# Mutating a nanobody against an Avibacterium plasmid stabilisation protein

A helical glutamine stood out in this site on the plasmid stabilisation system protein from Avibacterium, because both CDR2 and CDR3 of the starting nanobody reached it. All structures and outcomes here came from a structural model and, however plausible, were not verified by experiment.

Target sequence: MPAKKLEVTLPAIRQLDEILSSVSDYTGSLKSSEKLNSELQKVFQRIAFLPKIGKKRDDETRELFCRHYRIVYREYDDRVEIITVIHSRRKYPLLSS

Starting nanobody: DVQLVESGGGLVQAGGSLRVSCAASGRTFIILANGWFRQAPGKEREFVAAIDTGEGNTYYADSVKGRFTISRDSAKNTVYLQMNSLKPEDTAVYYCAAALSFSEDEVSDPEEYAYWGQGTQVTVSS

Residues are numbered sequentially along each chain, not by an antibody scheme. That glutamine, target Q45, and nearby Q41 formed hydrogen bonds with the binder's CDR2. CDR1 covered a helical patch of target I13, L16, D17 and L20, while CDR3 met a target strand at K5 and L6. Each trial mutated the current lead, initially the starting nanobody, and was compared with it.

## Trial 1: G54R + F102L

With G54R + F102L, the binder was predicted to grip the target far worse. In CDR2, G54 had grazed target Q41, K42 and Q45. In CDR3, F102 had paired its backbone with target L6 and rested against Q45. The variant could not be placed reliably and was dropped. Crowding by arginine or loss of the aromatic ring could have been responsible.

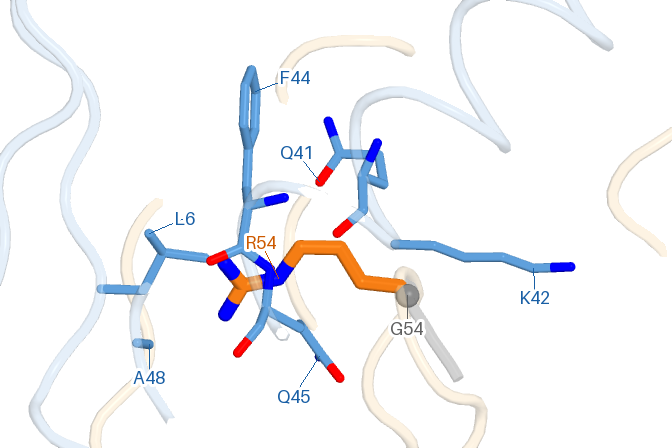
G54R laid onto the earlier pose near target Q41, K42 and Q45, with the old side chain gray, the new one orange and target residues blue. Throughout, dashed lines are the polar contacts of just the one model drawn; the text goes by what most predictions agree on, which may be fewer bonds.

## Trial 2: S103L

Versus the current lead, S103L bound far worse in the model. The small CDR3 serine had sat against target K5. With leucine there, no dependable binding arrangement emerged, so contacts could not explain the result. The lead stayed unchanged.

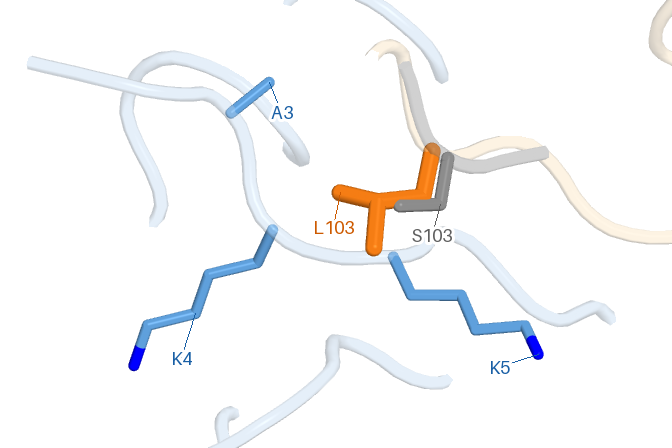
S103L beside target A3, K4 and K5.

## Trial 3: I31L + D52E

The I31L + D52E variant, modelled with the target, seemed a far weaker binder. I31 in CDR1 had only brushed target Q41, whereas D52 in CDR2 had hydrogen-bonded to target Q45. The longer glutamate might have disturbed that bond, but the variant's position was uncertain and neither mutation was tested alone. Both were discarded.

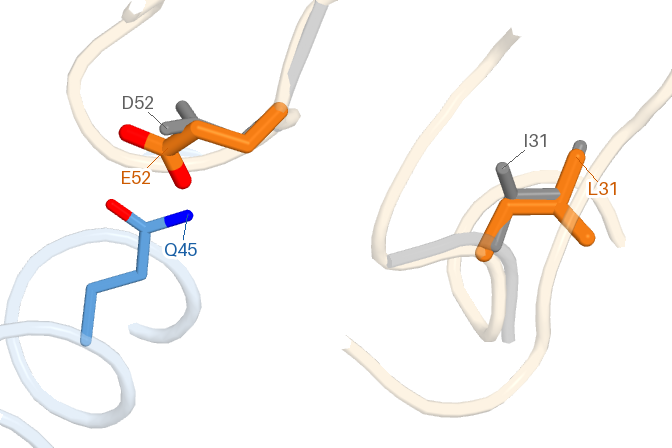
D52E and I31L laid onto the earlier pose, with target Q45.

## Trial 4: I30S

The I30S variant probably bound far less strongly, according to the model. I30 in CDR1 had made a hydrophobic contact with target I13. The variant found no convincing placement, perhaps because serine was too small to cover that nonpolar side chain. It was not kept.

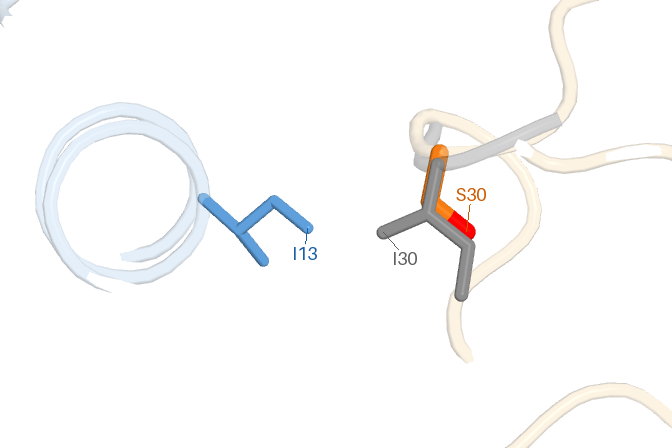
I30S laid onto the earlier pose beside target I13.

## Trial 5: F29T

What F29T did was sharply reduce predicted binding. The F29 ring in CDR1 had spanned target I13, L16, D17 and L20, while its backbone hydrogen-bonded to target Q41. Small, polar threonine presumably could not fill that space, although the modelled complex was too uncertain to show it. F29 stayed.

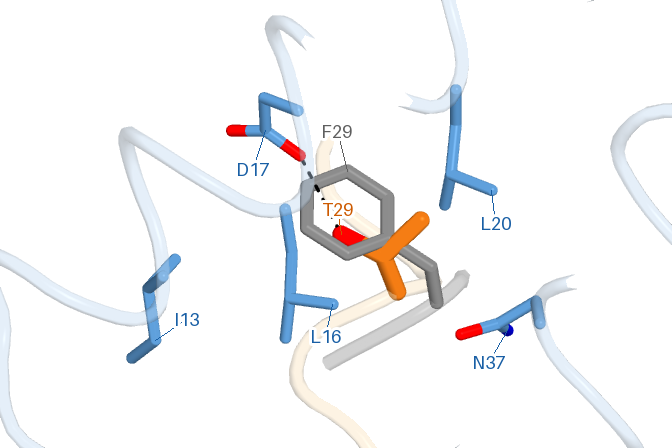
F29T with target I13, L16, D17 and L20.

## Trial 6: E112A

Applied to this binder, E112A was predicted to be roughly neutral. Alanine removed the salt bridge from this CDR3 position to target K5 and made no lasting contact. The bridge may have been dispensable because binder E106 also paired with that lysine. The lead kept E112.

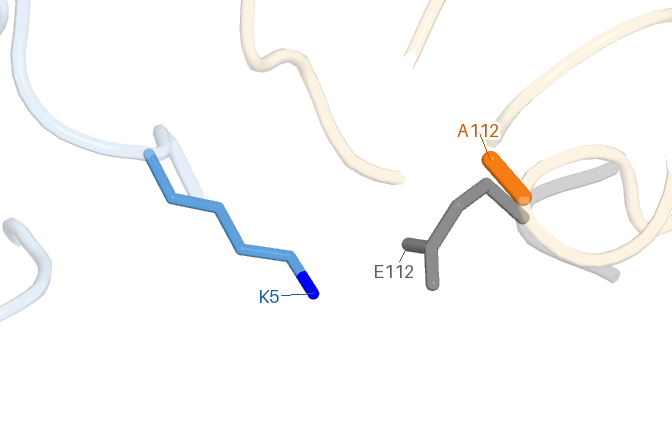
E112A near target K5.

## Trial 7: E55F

With E55F, the binder was predicted to grip the target far better. The CDR2 glutamate had only skimmed target K42 and Q45, whereas phenylalanine lay against K42, Q45 and R46. A positive patch might seem to call for an acid, but lysine and arginine also have long hydrocarbon stems, which probably suited a flat ring. This variant became the current lead.

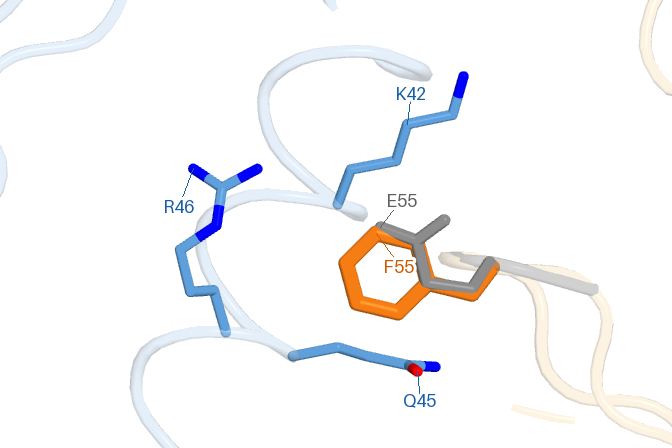
E55F with target K42, Q45 and R46.

## Trial 8: I30T + E104P

Versus the current lead, I30T + E104P bound better in the model. Threonine, branched like isoleucine, preserved the CDR1 contact with target I13. In CDR3, E104 had lacked a steady partner, but proline reached target A3 and may also have stiffened the loop. Neither mutation could be credited alone, and both were carried forward.

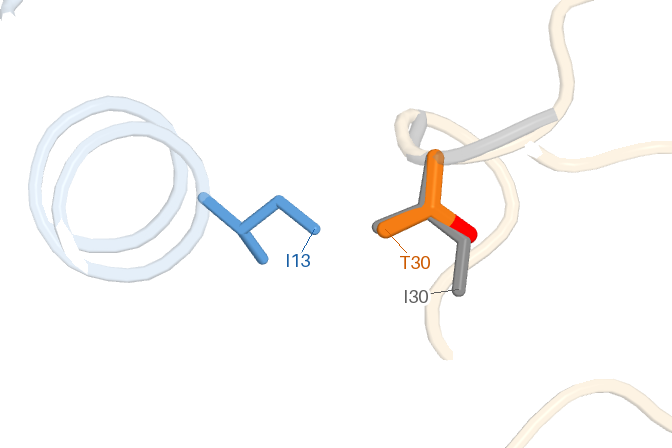
I30T beside target I13.

## Trial 9: F29T

The F29T variant of the new lead seemed a far weaker binder when modelled. Threonine hydrogen-bonded to target D17 and still touched L20, but lost the contacts with I13 and L16 and the backbone bond to Q41. The polar bond apparently could not replace the ring's hydrophobic coverage, and the mutation was rejected.

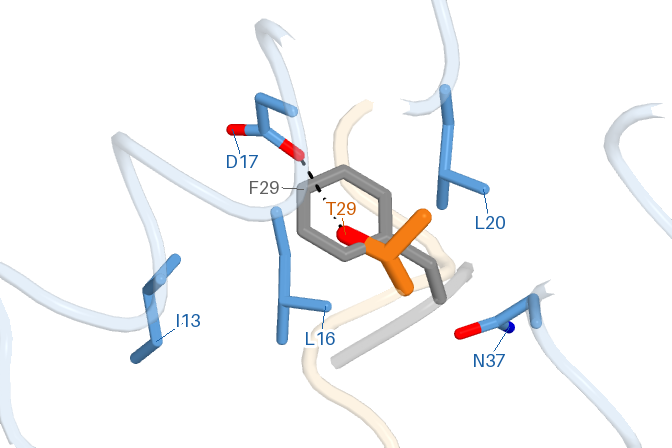
F29T among target I13, L16, D17 and L20.

## Trial 10: F55I

The F55I variant probably bound less strongly, by the model's estimate. Isoleucine stayed against target Q45 and added a backbone hydrogen bond to it, but lost the ring's contact with target K42. Hydrophobicity alone seemed insufficient without the reach of phenylalanine, so F55 remained.

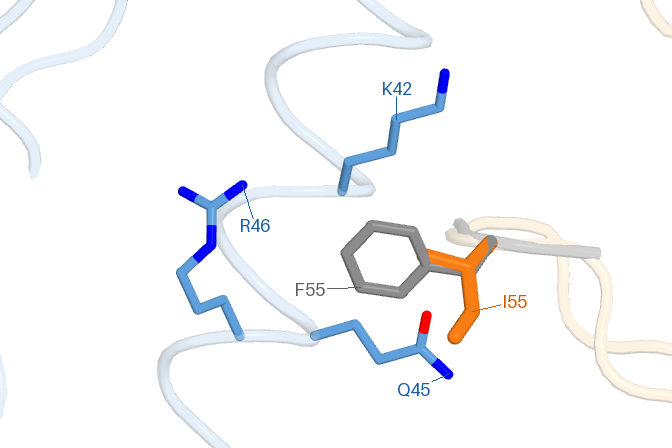
F55I with target K42, Q45 and R46.

## Trial 11: S101K

S101K left predicted binding essentially as it was. The CDR3 serine had lightly touched target K5, L6 and E7. Lysine settled against K5 and E7 but formed no salt bridge. Any attraction to E7 may have been offset by repulsion from K5, and the lead did not change.

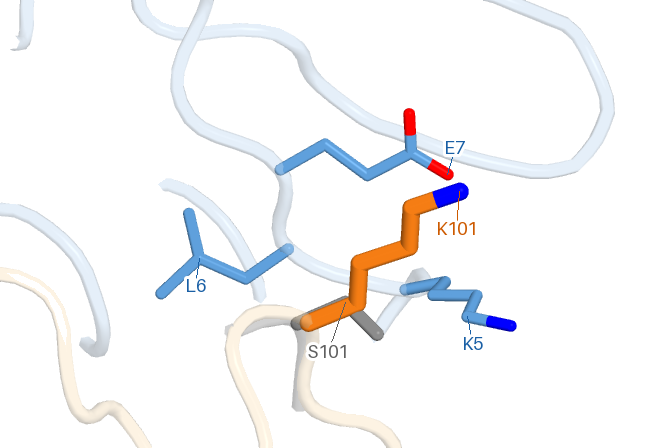
S101K beside target K5, L6 and E7.

## Trial 12: F29W

Applied to the current lead, F29W was predicted to be detrimental to binding. Tryptophan kept the contacts with target D17 and L20 and the backbone bond to Q41, but lost I13 and L16. The larger ring system probably could not seat itself as phenylalanine had. It was set aside.

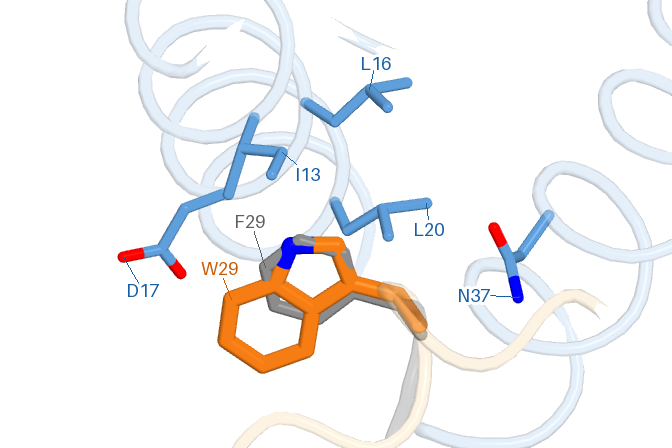
F29W with target I13, L16, D17 and L20.

## Trial 13: F29M

With F29M, the binder was expected to grip the target far worse. Methionine retained and lost the same target contacts as tryptophan, so those did not explain its larger penalty. A flat, rigid ring may have suited this patch better than a flexible chain. F29 was retained.

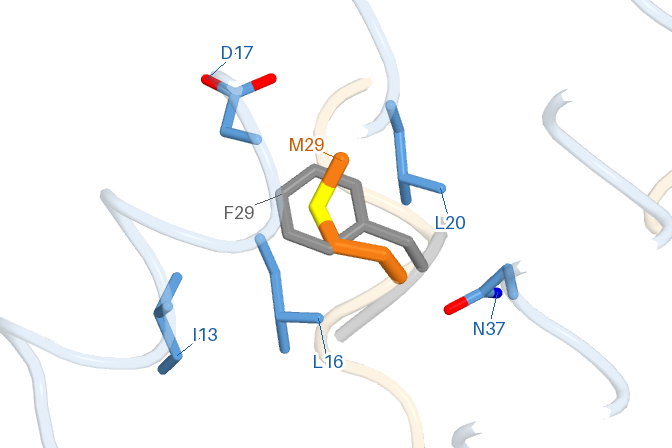
F29M with target I13, L16, D17 and L20.

## Trial 14: S103L

Versus the current lead, S103L bound better in the model and was carried forward. Serine had touched only target K5, whereas leucine also reached K4, plausibly covering the hydrocarbon stems of both lysines. The same mutation had fared far worse in the starting nanobody. The mutations adopted since, including neighbouring E104P, may have made it fit, but that was not tested directly.

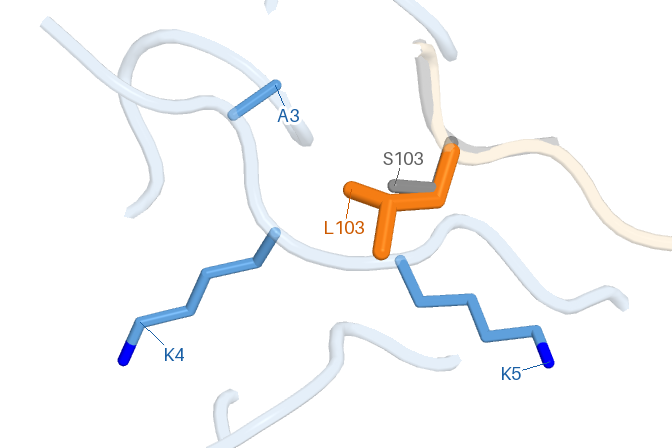
S103L with target A3, K4 and K5.

## Trial 15: F29T

The F29T variant, now modelled with L103 present, seemed a far weaker binder. Threonine again bonded to target D17 and touched L20, while giving up I13, L16 and the backbone bond to Q41. Binder R27, L32 and S101 gained contacts with target I13, V8 and K5 respectively, apparently without making up for the ring. The lead stood.

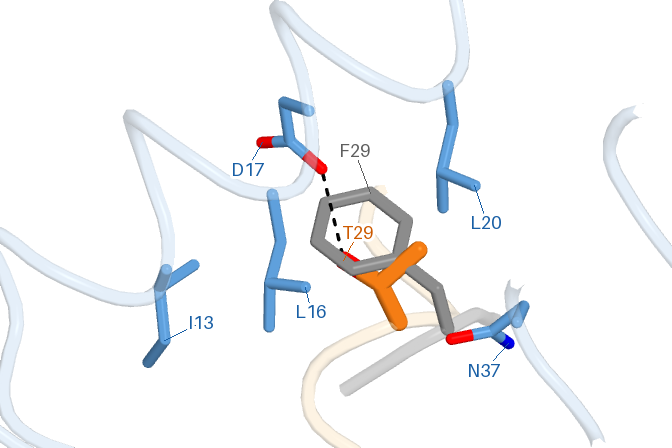
F29T near target I13, L16, D17 and L20.

## Trial 16: T30S

The T30S variant probably bound less strongly, the model suggested. Without threonine's methyl group, serine only grazed target I13. Binder R27 also lost a salt bridge it had made with target D17 in the lead, although binder S101 gained contact with target K5. As with I30S, serine seemed too small here, and T30 stayed.

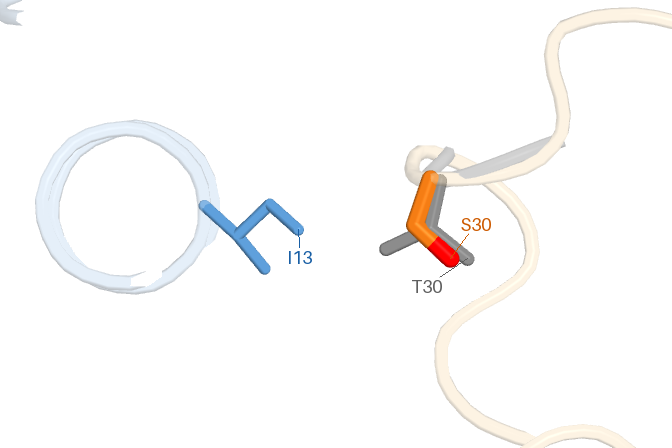
T30S beside target I13.

## Trial 17: F29T + N34T

F29T + N34T greatly reduced predicted binding. T29 bonded to target D17, touched L20 and kept the backbone bond to Q41, but missed I13 and L16. CDR1 position 34 made no steady contact before or after. Binder T53 traded its hydrogen bond to target Q41 for simple contact, and binder L32 and S101 picked up target V8 and K5. The pair was dropped, and the trials of F29T alone suggested that it could account for the loss.

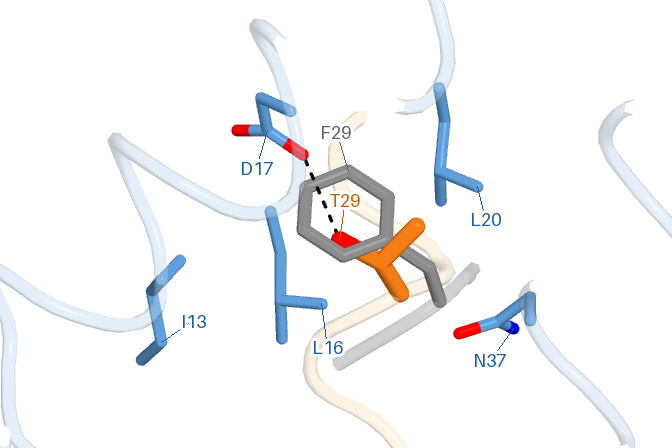
F29T with target I13, L16, D17 and L20.

## Trial 18: R27Y

Applied to the current lead, R27Y was predicted to be about neutral for binding. In CDR1, tyrosine replaced arginine's salt bridge to target D17 with a hydrogen bond, and binder S101 gained contact with target K5. An uncharged partner for D17 apparently served about as well, and the lead kept R27.

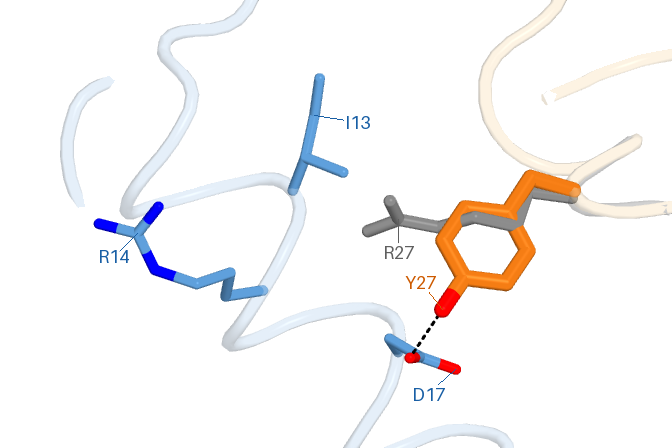
R27Y with target I13, R14 and D17.

## The final design

The best design carried I30T + E55F + S103L + E104P. It was predicted to bind far better than the starting nanobody, and its interface was modelled with confidence, although P104's contact with target A3 did not persist.

Final sequence: DVQLVESGGGLVQAGGSLRVSCAASGRTFTILANGWFRQAPGKEREFVAAIDTGFGNTYYADSVKGRFTISRDSAKNTVYLQMNSLKPEDTAVYYCAAALSFLPDEVSDPEEYAYWGQGTQVTVSS

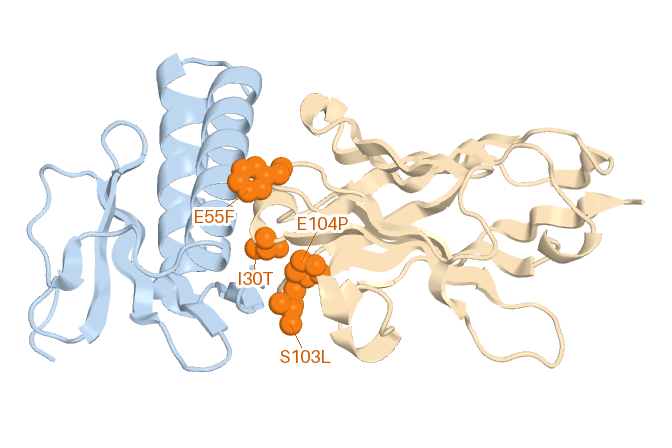
The whole final complex, with the target pale blue, the binder pale orange and side chains that differ from the start as orange spheres.

## What this target wants from a binder

The predictions favored phenylalanine at binder position 29, across target I13, L16, D17 and L20. Threonine, methionine and tryptophan all fell short there. Position 30 seemed to need a branched side chain, threonine or isoleucine, against target I13, and serine was one to avoid. Position 27 could meet target D17 with either arginine or tyrosine.

At binder position 55, the predictions favored an aromatic ring over target K42, Q45 and R46, rather than glutamate or isoleucine. Binder D52 and T53 supplied hydrogen bonds to target Q45 and Q41, and binder F102 paired its backbone with target L6. These persisted in the final model, though none was tested alone.

Beside target K4 and K5, leucine was favored at binder position 103, but only in the later background. Binder E106 kept its salt bridge to K5, while removing the charge at 112 or adding one at 101 made little predicted difference. Overall, the model favored well-fitted nonpolar side chains, even against charged target residues, and disfavored trading that coverage for a hydrogen bond.